# Minibinder variants against a Sce7726 family protein

The target is a Sce7726 family protein from Paracoccaceae, possibly a single domain of it.

Target sequence: MKQRFYGYGTVFASEVRYGPIDRRADFLVVEESSHAFEIKSDFDSLSRLPDQISDYVCTFDFVSVVTTNRHLGSVRSIVPPKVGLNVLSKGELTQVRQPKRFARLSKVHLAMGCDKGGLLQHVPNARSSSSLRDLQIAAIKVLSATELRTVFLNGLRERYKRSSEAFLAETDGKLNREDLLLLRRVAKIAA

Starting binder sequence: RRSRRDRRRRRRRRRRRRKRMIIFLLLTVFFLLKQERNAGDSRSRRRFRRIIRRPLDRLLRLLAA

Co-folded model of the target and the binder:
Amino acid sequence: MKQRFYGYGTVFASEVRYGPIDRRADFLVVEESSHAFEIKSDFDSLSRLPDQISDYVCTFDFVSVVTTNRHLGSVRSIVPPKVGLNVLSKGELTQVRQPKRFARLSKVHLAMGCDKGGLLQHVPNARSSSSLRDLQIAAIKVLSATELRTVFLNGLRERYKRSSEAFLAETDGKLNREDLLLLRRVAKIAA
Amino acid sequence: RRSRRDRRRRRRRRRRRRKRMIIFLLLTVFFLLKQERNAGDSRSRRRFRRIIRRPLDRLLRLLAA
Repeated sequence: MKQRFYGYGTVFASEVRYGPIDRRADFLVVEESSHAFEIKSDFDSLSRLPDQISDYVCTFDFVSVVTTNRHLGSVRSIVPPKVGLNVLSKGELTQVRQPKRFARLSKVHLAMGCDKGGLLQHVPNARSSSSLRDLQIAAIKVLSATELRTVFLNGLRERYKRSSEAFLAETDGKLNREDLLLLRRVAKIAA
Repeated sequence: RRSRRDRRRRRRRRRRRRKRMIIFLLLTVFFLLKQERNAGDSRSRRRFRRIIRRPLDRLLRLLAA
């Protein structure tokens, strides 16, 4: 029961800064690998999608788009075939195309997503007085993409562990009284 | 009749299926939150609460199992 409720070692986050300045992933899941999701609702334009996807696939192991029936055809023609496709219709999410791994990630994109603390631990001769930018430049020179990916993922895991827990609590905070009673009933059964 | 190794494989498959369902339900909630934010009015917030109830009910049932 306890371990079944959590994907142990799994973190979730929304609006995650990554790569180039002002890039944010709409939703991110990190386990042994990363999986980023771009969400395009009926209210969203697709004009930025090609550039957004270009940066996603340089940074994350798996990339998917979640969209609507209205946008599906256009999204399919825009994104590479390895990008997963999902449609949300009437509250149901259907996977239309399974994502495939992007094996060659960009050192520049990975390094730009790393925290100073993670880079200090892995870049030889790094000083705590070094700027984040100087650490990123050094990391690109001396670390492999595989090493940078490990630093990047570990940083994401550490950064978002607490927020993953808070997300579940915040979603519960938007529930009405009947939903809260249902949660209490389910908790009694699981105990 | 089944070996200890087969029982471990079955447990891992069940955990993977459950985790996948939780992730899809979280994606549904995040999609609806983004849609509500972009719409930007109180009517959309009430609609959001109605729409997320079913995915949340499914999530609660998965957690209870």

Every structure and outcome here is a computed view of the interface, not a laboratory measurement.

## V29P

Binder V29 lies in the first helix. The starting design, the running best for now, has no reliably predicted placement on the target, so its contacts are unknown. Modelling V29P suggests poorer binding. The variant's placement is also uncertain, but proline lacks a backbone NH and may disrupt the helix.

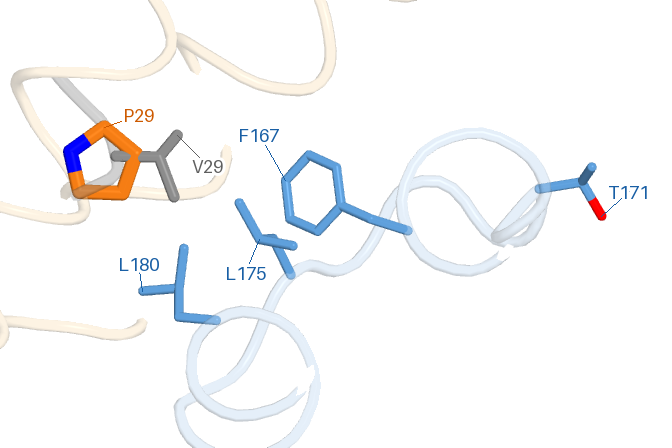
V29P with target F167, T171, L175 and L180, showing the old side chain in gray, the new one in orange and target residues in blue. Here and below, any dashes link polar atoms that lie close in one sampled model; the description keeps to bonds found in a majority of the models.

## D57E

Binder D57, in the second helix, has no known target partner. D57E is predicted to leave binding essentially as it was. Glutamate keeps the charge with slightly more reach, and the placement stays unresolved.

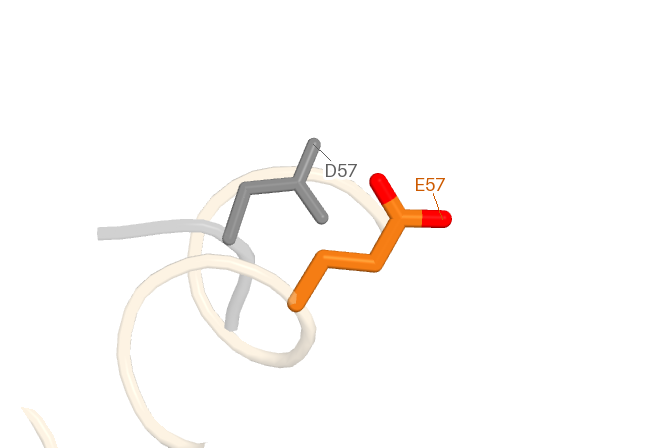
D57E, with no target residue near enough to draw.

## L26H

This change puts a polar ring in place of binder L26, a first-helix leucine with undetermined contacts. The L26H variant is predicted to bind about as well as the running best. Neither docks convincingly, so this says little about the position's preferences.

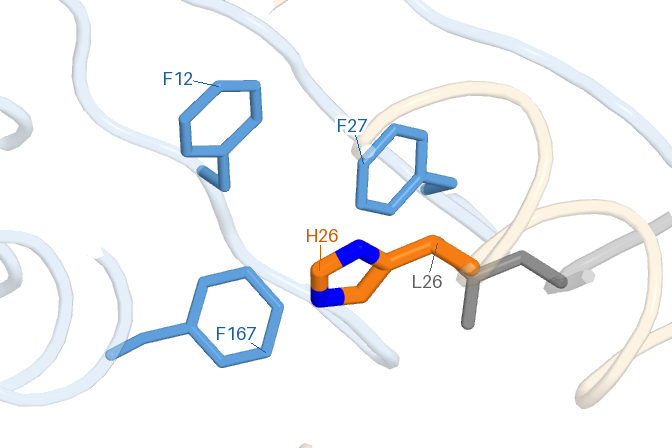
L26H with target F12, F27 and F167.

## L27G

Neighboring binder L27 also has no assignable contacts. With L27G in place, the binder is expected to bind worse. No clear pose emerges, though losing a hydrophobic side chain and loosening the helix could both contribute.

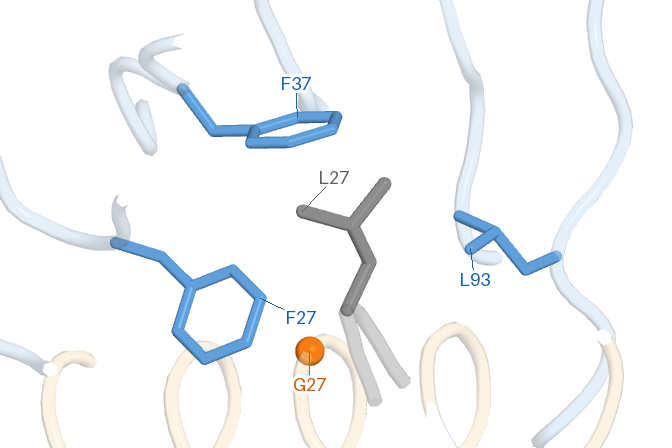
L27G with target F27, F37 and L93.

## K19H

Binder K19 is a first-helix lysine whose partners are unresolved. The binder carrying K19H roughly matches the running best in predicted binding. Histidine is shorter and mostly uncharged, but there is still no dependable interface in which to judge it.

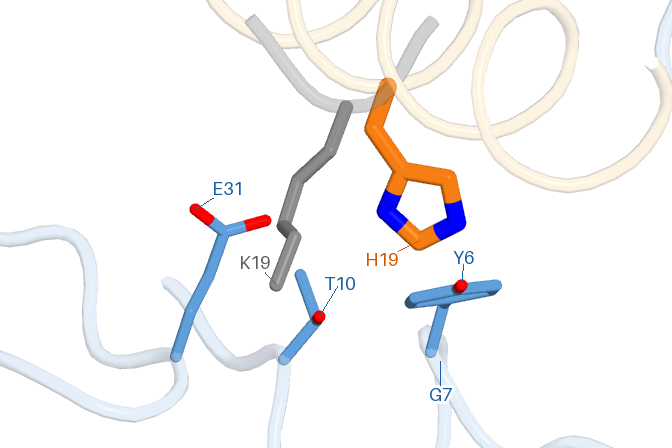
K19H with target Y6, G7, T10 and E31.

## F31K

Binder F31 is a first-helix aromatic residue with unknown contacts. Modelling F31K suggests weaker binding. The placement remains uncertain; one possibility is that this position needs to be buried, which is costly for a charged side chain.

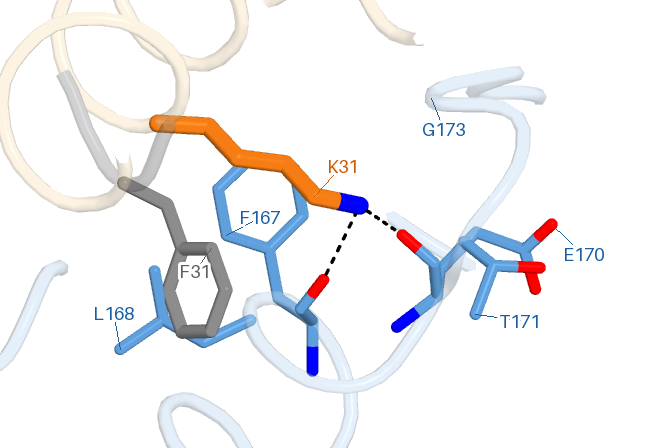
F31K with target F167, L168, E170, T171 and G173.

## A65M

Binder A65 is the nonhelical last residue, with no established contact. A65M leaves predicted binding much as it was. A larger side chain at the chain's end does not settle the pose.

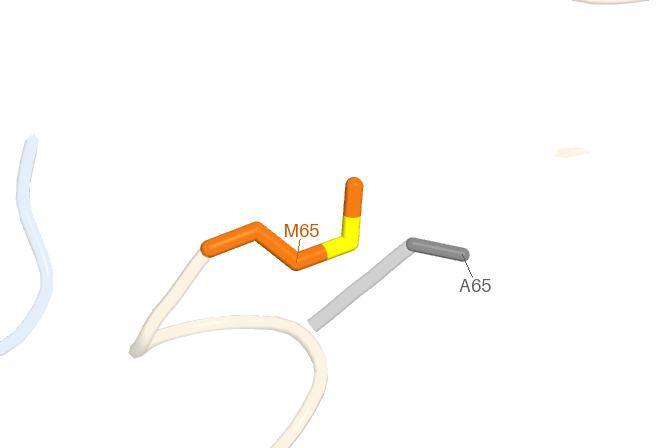
A65M, with no target residue within drawing range.

## K34L

Binder K34, late in the first helix, has no identifiable partner at this stage. The K34L variant is predicted to bind less avidly than the running best. Its pose is also unreliable, so a role for the lost charge is only a guess.

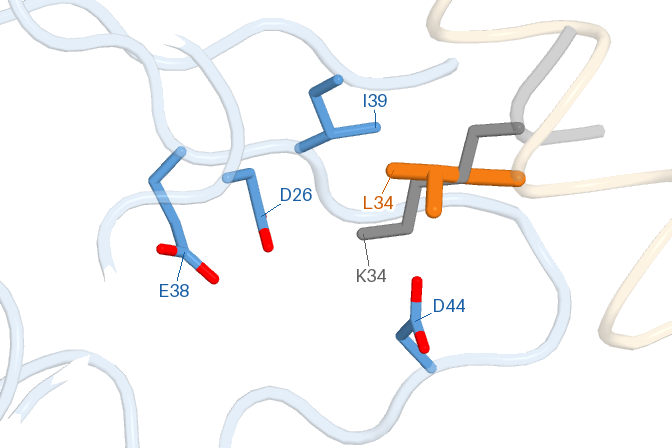
K34L with target D26, E38, I39 and D44.

## F24Y

This change adds a hydroxyl to binder F24, in the first helix, where contacts are undetermined. With F24Y in place, the binder is expected to bind about the same. The bulky ring remains, and so does the uncertain docking.

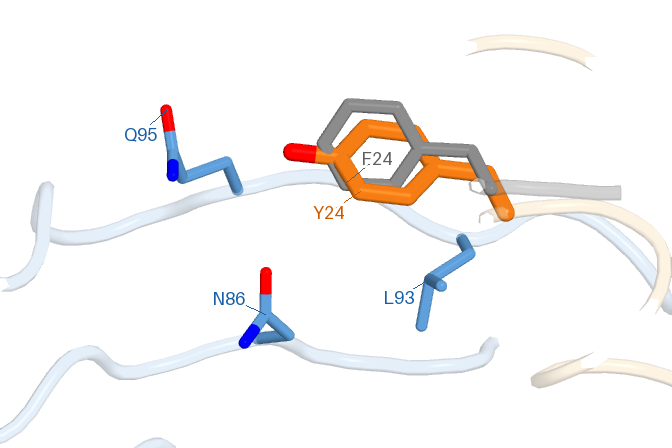
F24Y with target N86, L93 and Q95.

## R54Q

Binder R54 sits in the second helix without a known partner. The binder carrying R54Q is about level with the running best in predicted binding. Removing one charge from such an arginine-rich chain may matter little, and no pose is established.

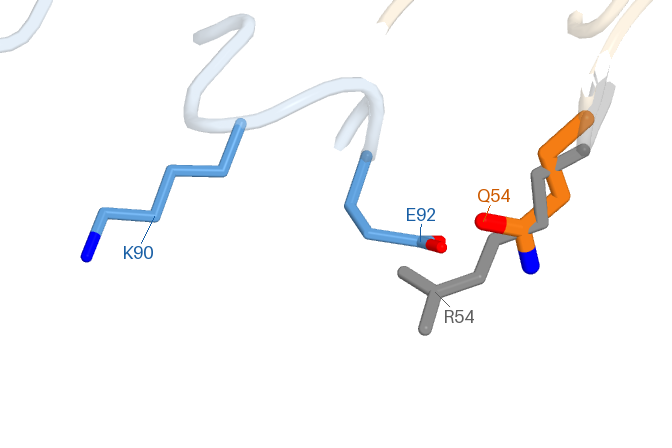
R54Q with target K90 and E92.

## L27Q

Binder L27, still without defined contacts, now becomes a polar amide. Modelling L27Q suggests poorer binding. There is no trustworthy pose to explain this, but glutamine suits helices, so the losses with both glycine and glutamine point to a need for hydrophobic bulk.

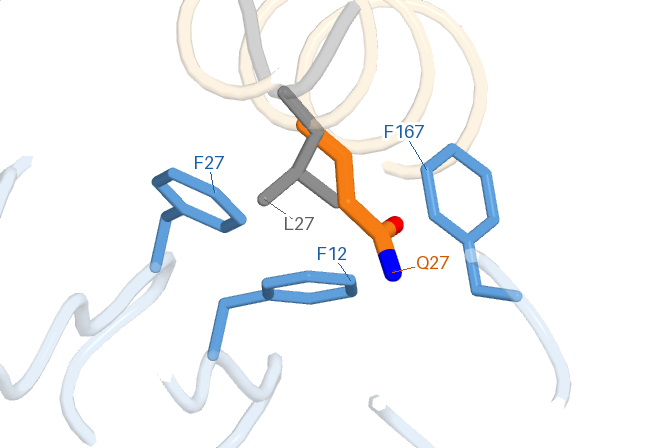
L27Q with target F12, F27 and F167.

## R53S

Binder R53 is another second-helix arginine with unresolved contacts. R53S makes little difference to predicted binding. The small, neutral serine leaves the placement in doubt, and the running best is still the starting design.

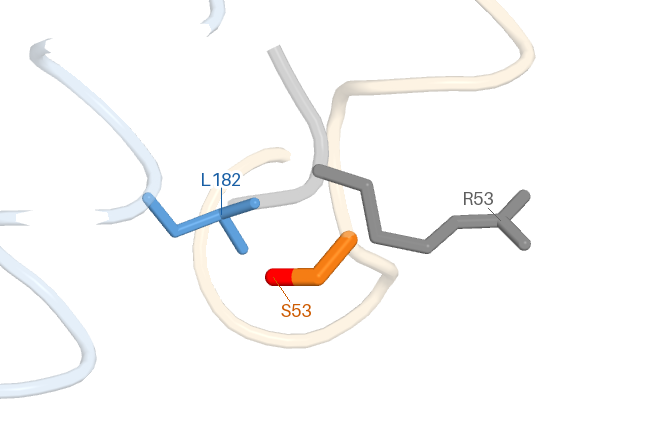
R53S with target L182.

## F31L

Binder F31, whose partners remain unknown, becomes a smaller aliphatic residue. The F31L variant is predicted to bind far more avidly than the running best, and replaces it.

The binder now has a well-defined pose, with L31 resting against target I39, S41, T67 and L88. Leucine probably fits a partly hydrophobic patch that accommodates a rigid ring poorly. The earlier loss with lysine suggests that nonpolar character matters as well as shape.

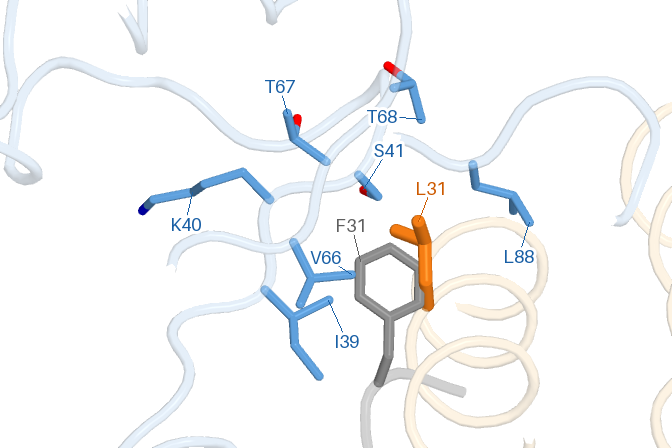
F31L with target I39, K40, S41, V66, T67, T68 and L88.

## L60Q

In the F31L design, binder L60 of the second helix makes no consistent contact with the target. With L60Q added, the binder is expected to bind better, and this change is kept.

Q60 hydrogen-bonds to the backbone of target G173 and L175 and lies against K174 and L175. A loop's exposed backbone offers polar partners that an amide can use and leucine cannot, which may explain the gain. Elsewhere, binder T28 loses touch with target L88, and binder R49 approaches the similarly charged target R177.

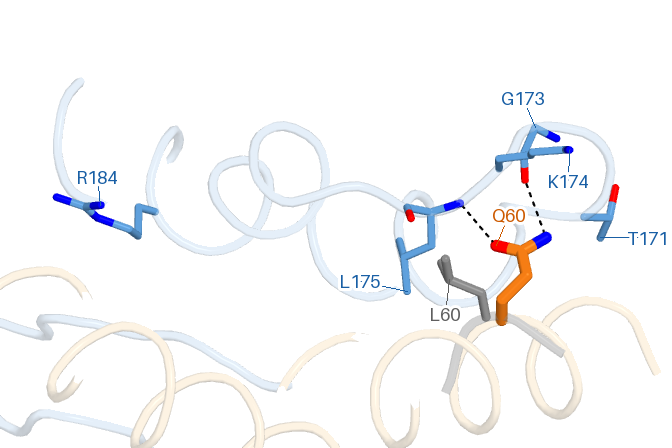
L60Q with target T171, G173, K174, L175 and R184.

## K34W

In F31L+L60Q, binder K34 forms salt bridges with target D26 and D44, hydrogen-bonds to the backbone of I39 and touches S41. The binder carrying K34W falls far below the running best in predicted binding, and the change is dropped.

The variant no longer has a reliable pose. Tryptophan cannot pair with the aspartates and may crowd the site. Since leucine also fared worse here, the positive charge is probably what matters.

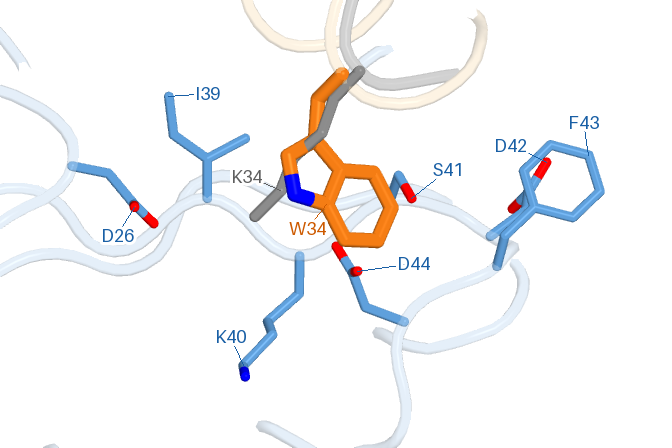
K34W with target D26, I39, S41, D42 and D44.

## F24K

In F31L+L60Q, binder F24 leans on target L93 and Q95. Modelling F24K suggests better binding, and the variant becomes the running best.

K24 stays against target L93 and adds a hydrogen bond to its backbone, while the Q95 contact disappears. Binder T28 regains target L88, binder R53 bonds to the backbone of target L175, and binder Q60 loses its bond to target G173. Lysine's flexible stem and terminal amine may suit this strand better than a ring, although these other shifts could contribute. Tyrosine made no difference, but was tried before the binder had a defined pose.

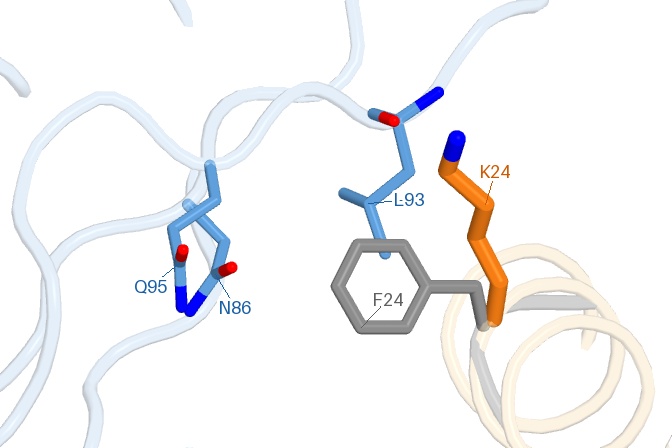
F24K with target N86, L93 and Q95.

## The resulting design

The best design overall is F31L+L60Q+F24K, with a confidently modelled interface and far better predicted binding than the start.

Final binder sequence: RRSRRDRRRRRRRRRRRRKRMIIKLLLTVFLLLKQERNAGDSRSRRRFRRIIRRPLDRLQRLLAA

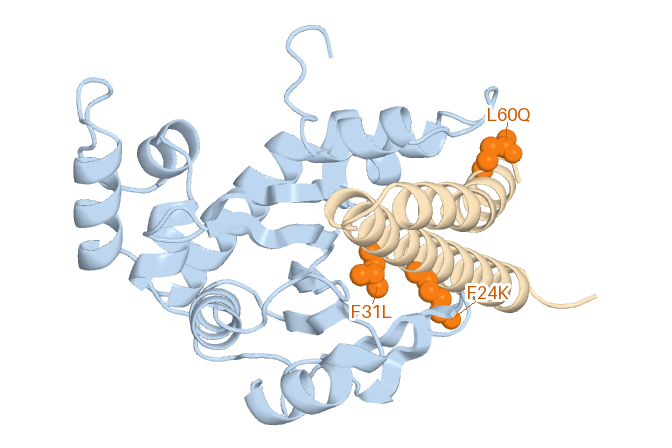
The whole final complex, with the target in pale blue, the binder in pale orange and the side chains changed from the start as orange spheres.

## What this target wants from a binder

The predictions favor a helix that lays hydrophobic side chains across the target's strands. Binder L31 is the best-supported choice, covering target I39, S41, T67, T68 and L88. Binder L27 meets target F27, F37, V66 and L93. Binder I23, L26 and F30 extend this face toward target F12, F27, F167, L180 and L183, though their importance is inferred from contacts alone.

Around this core, the predictions favor polar side chains with specific partners. Binder position 34 calls for a positive charge to meet target D26 and D44. Lysine at binder position 24 and glutamine at 60 reach the backbone of target L93 and L175, respectively. Salt bridges from binder K19, E36 and R58 to target E31, R177 and E92, respectively, complete the rim, but none was tested in a well-defined pose.

The predictions argue against proline at binder position 29, glycine or glutamine at 27, phenylalanine or lysine at 31, and hydrophobic replacements at 34. Changes that looked neutral all came before the pose was defined, so they do not show that those positions are free to vary.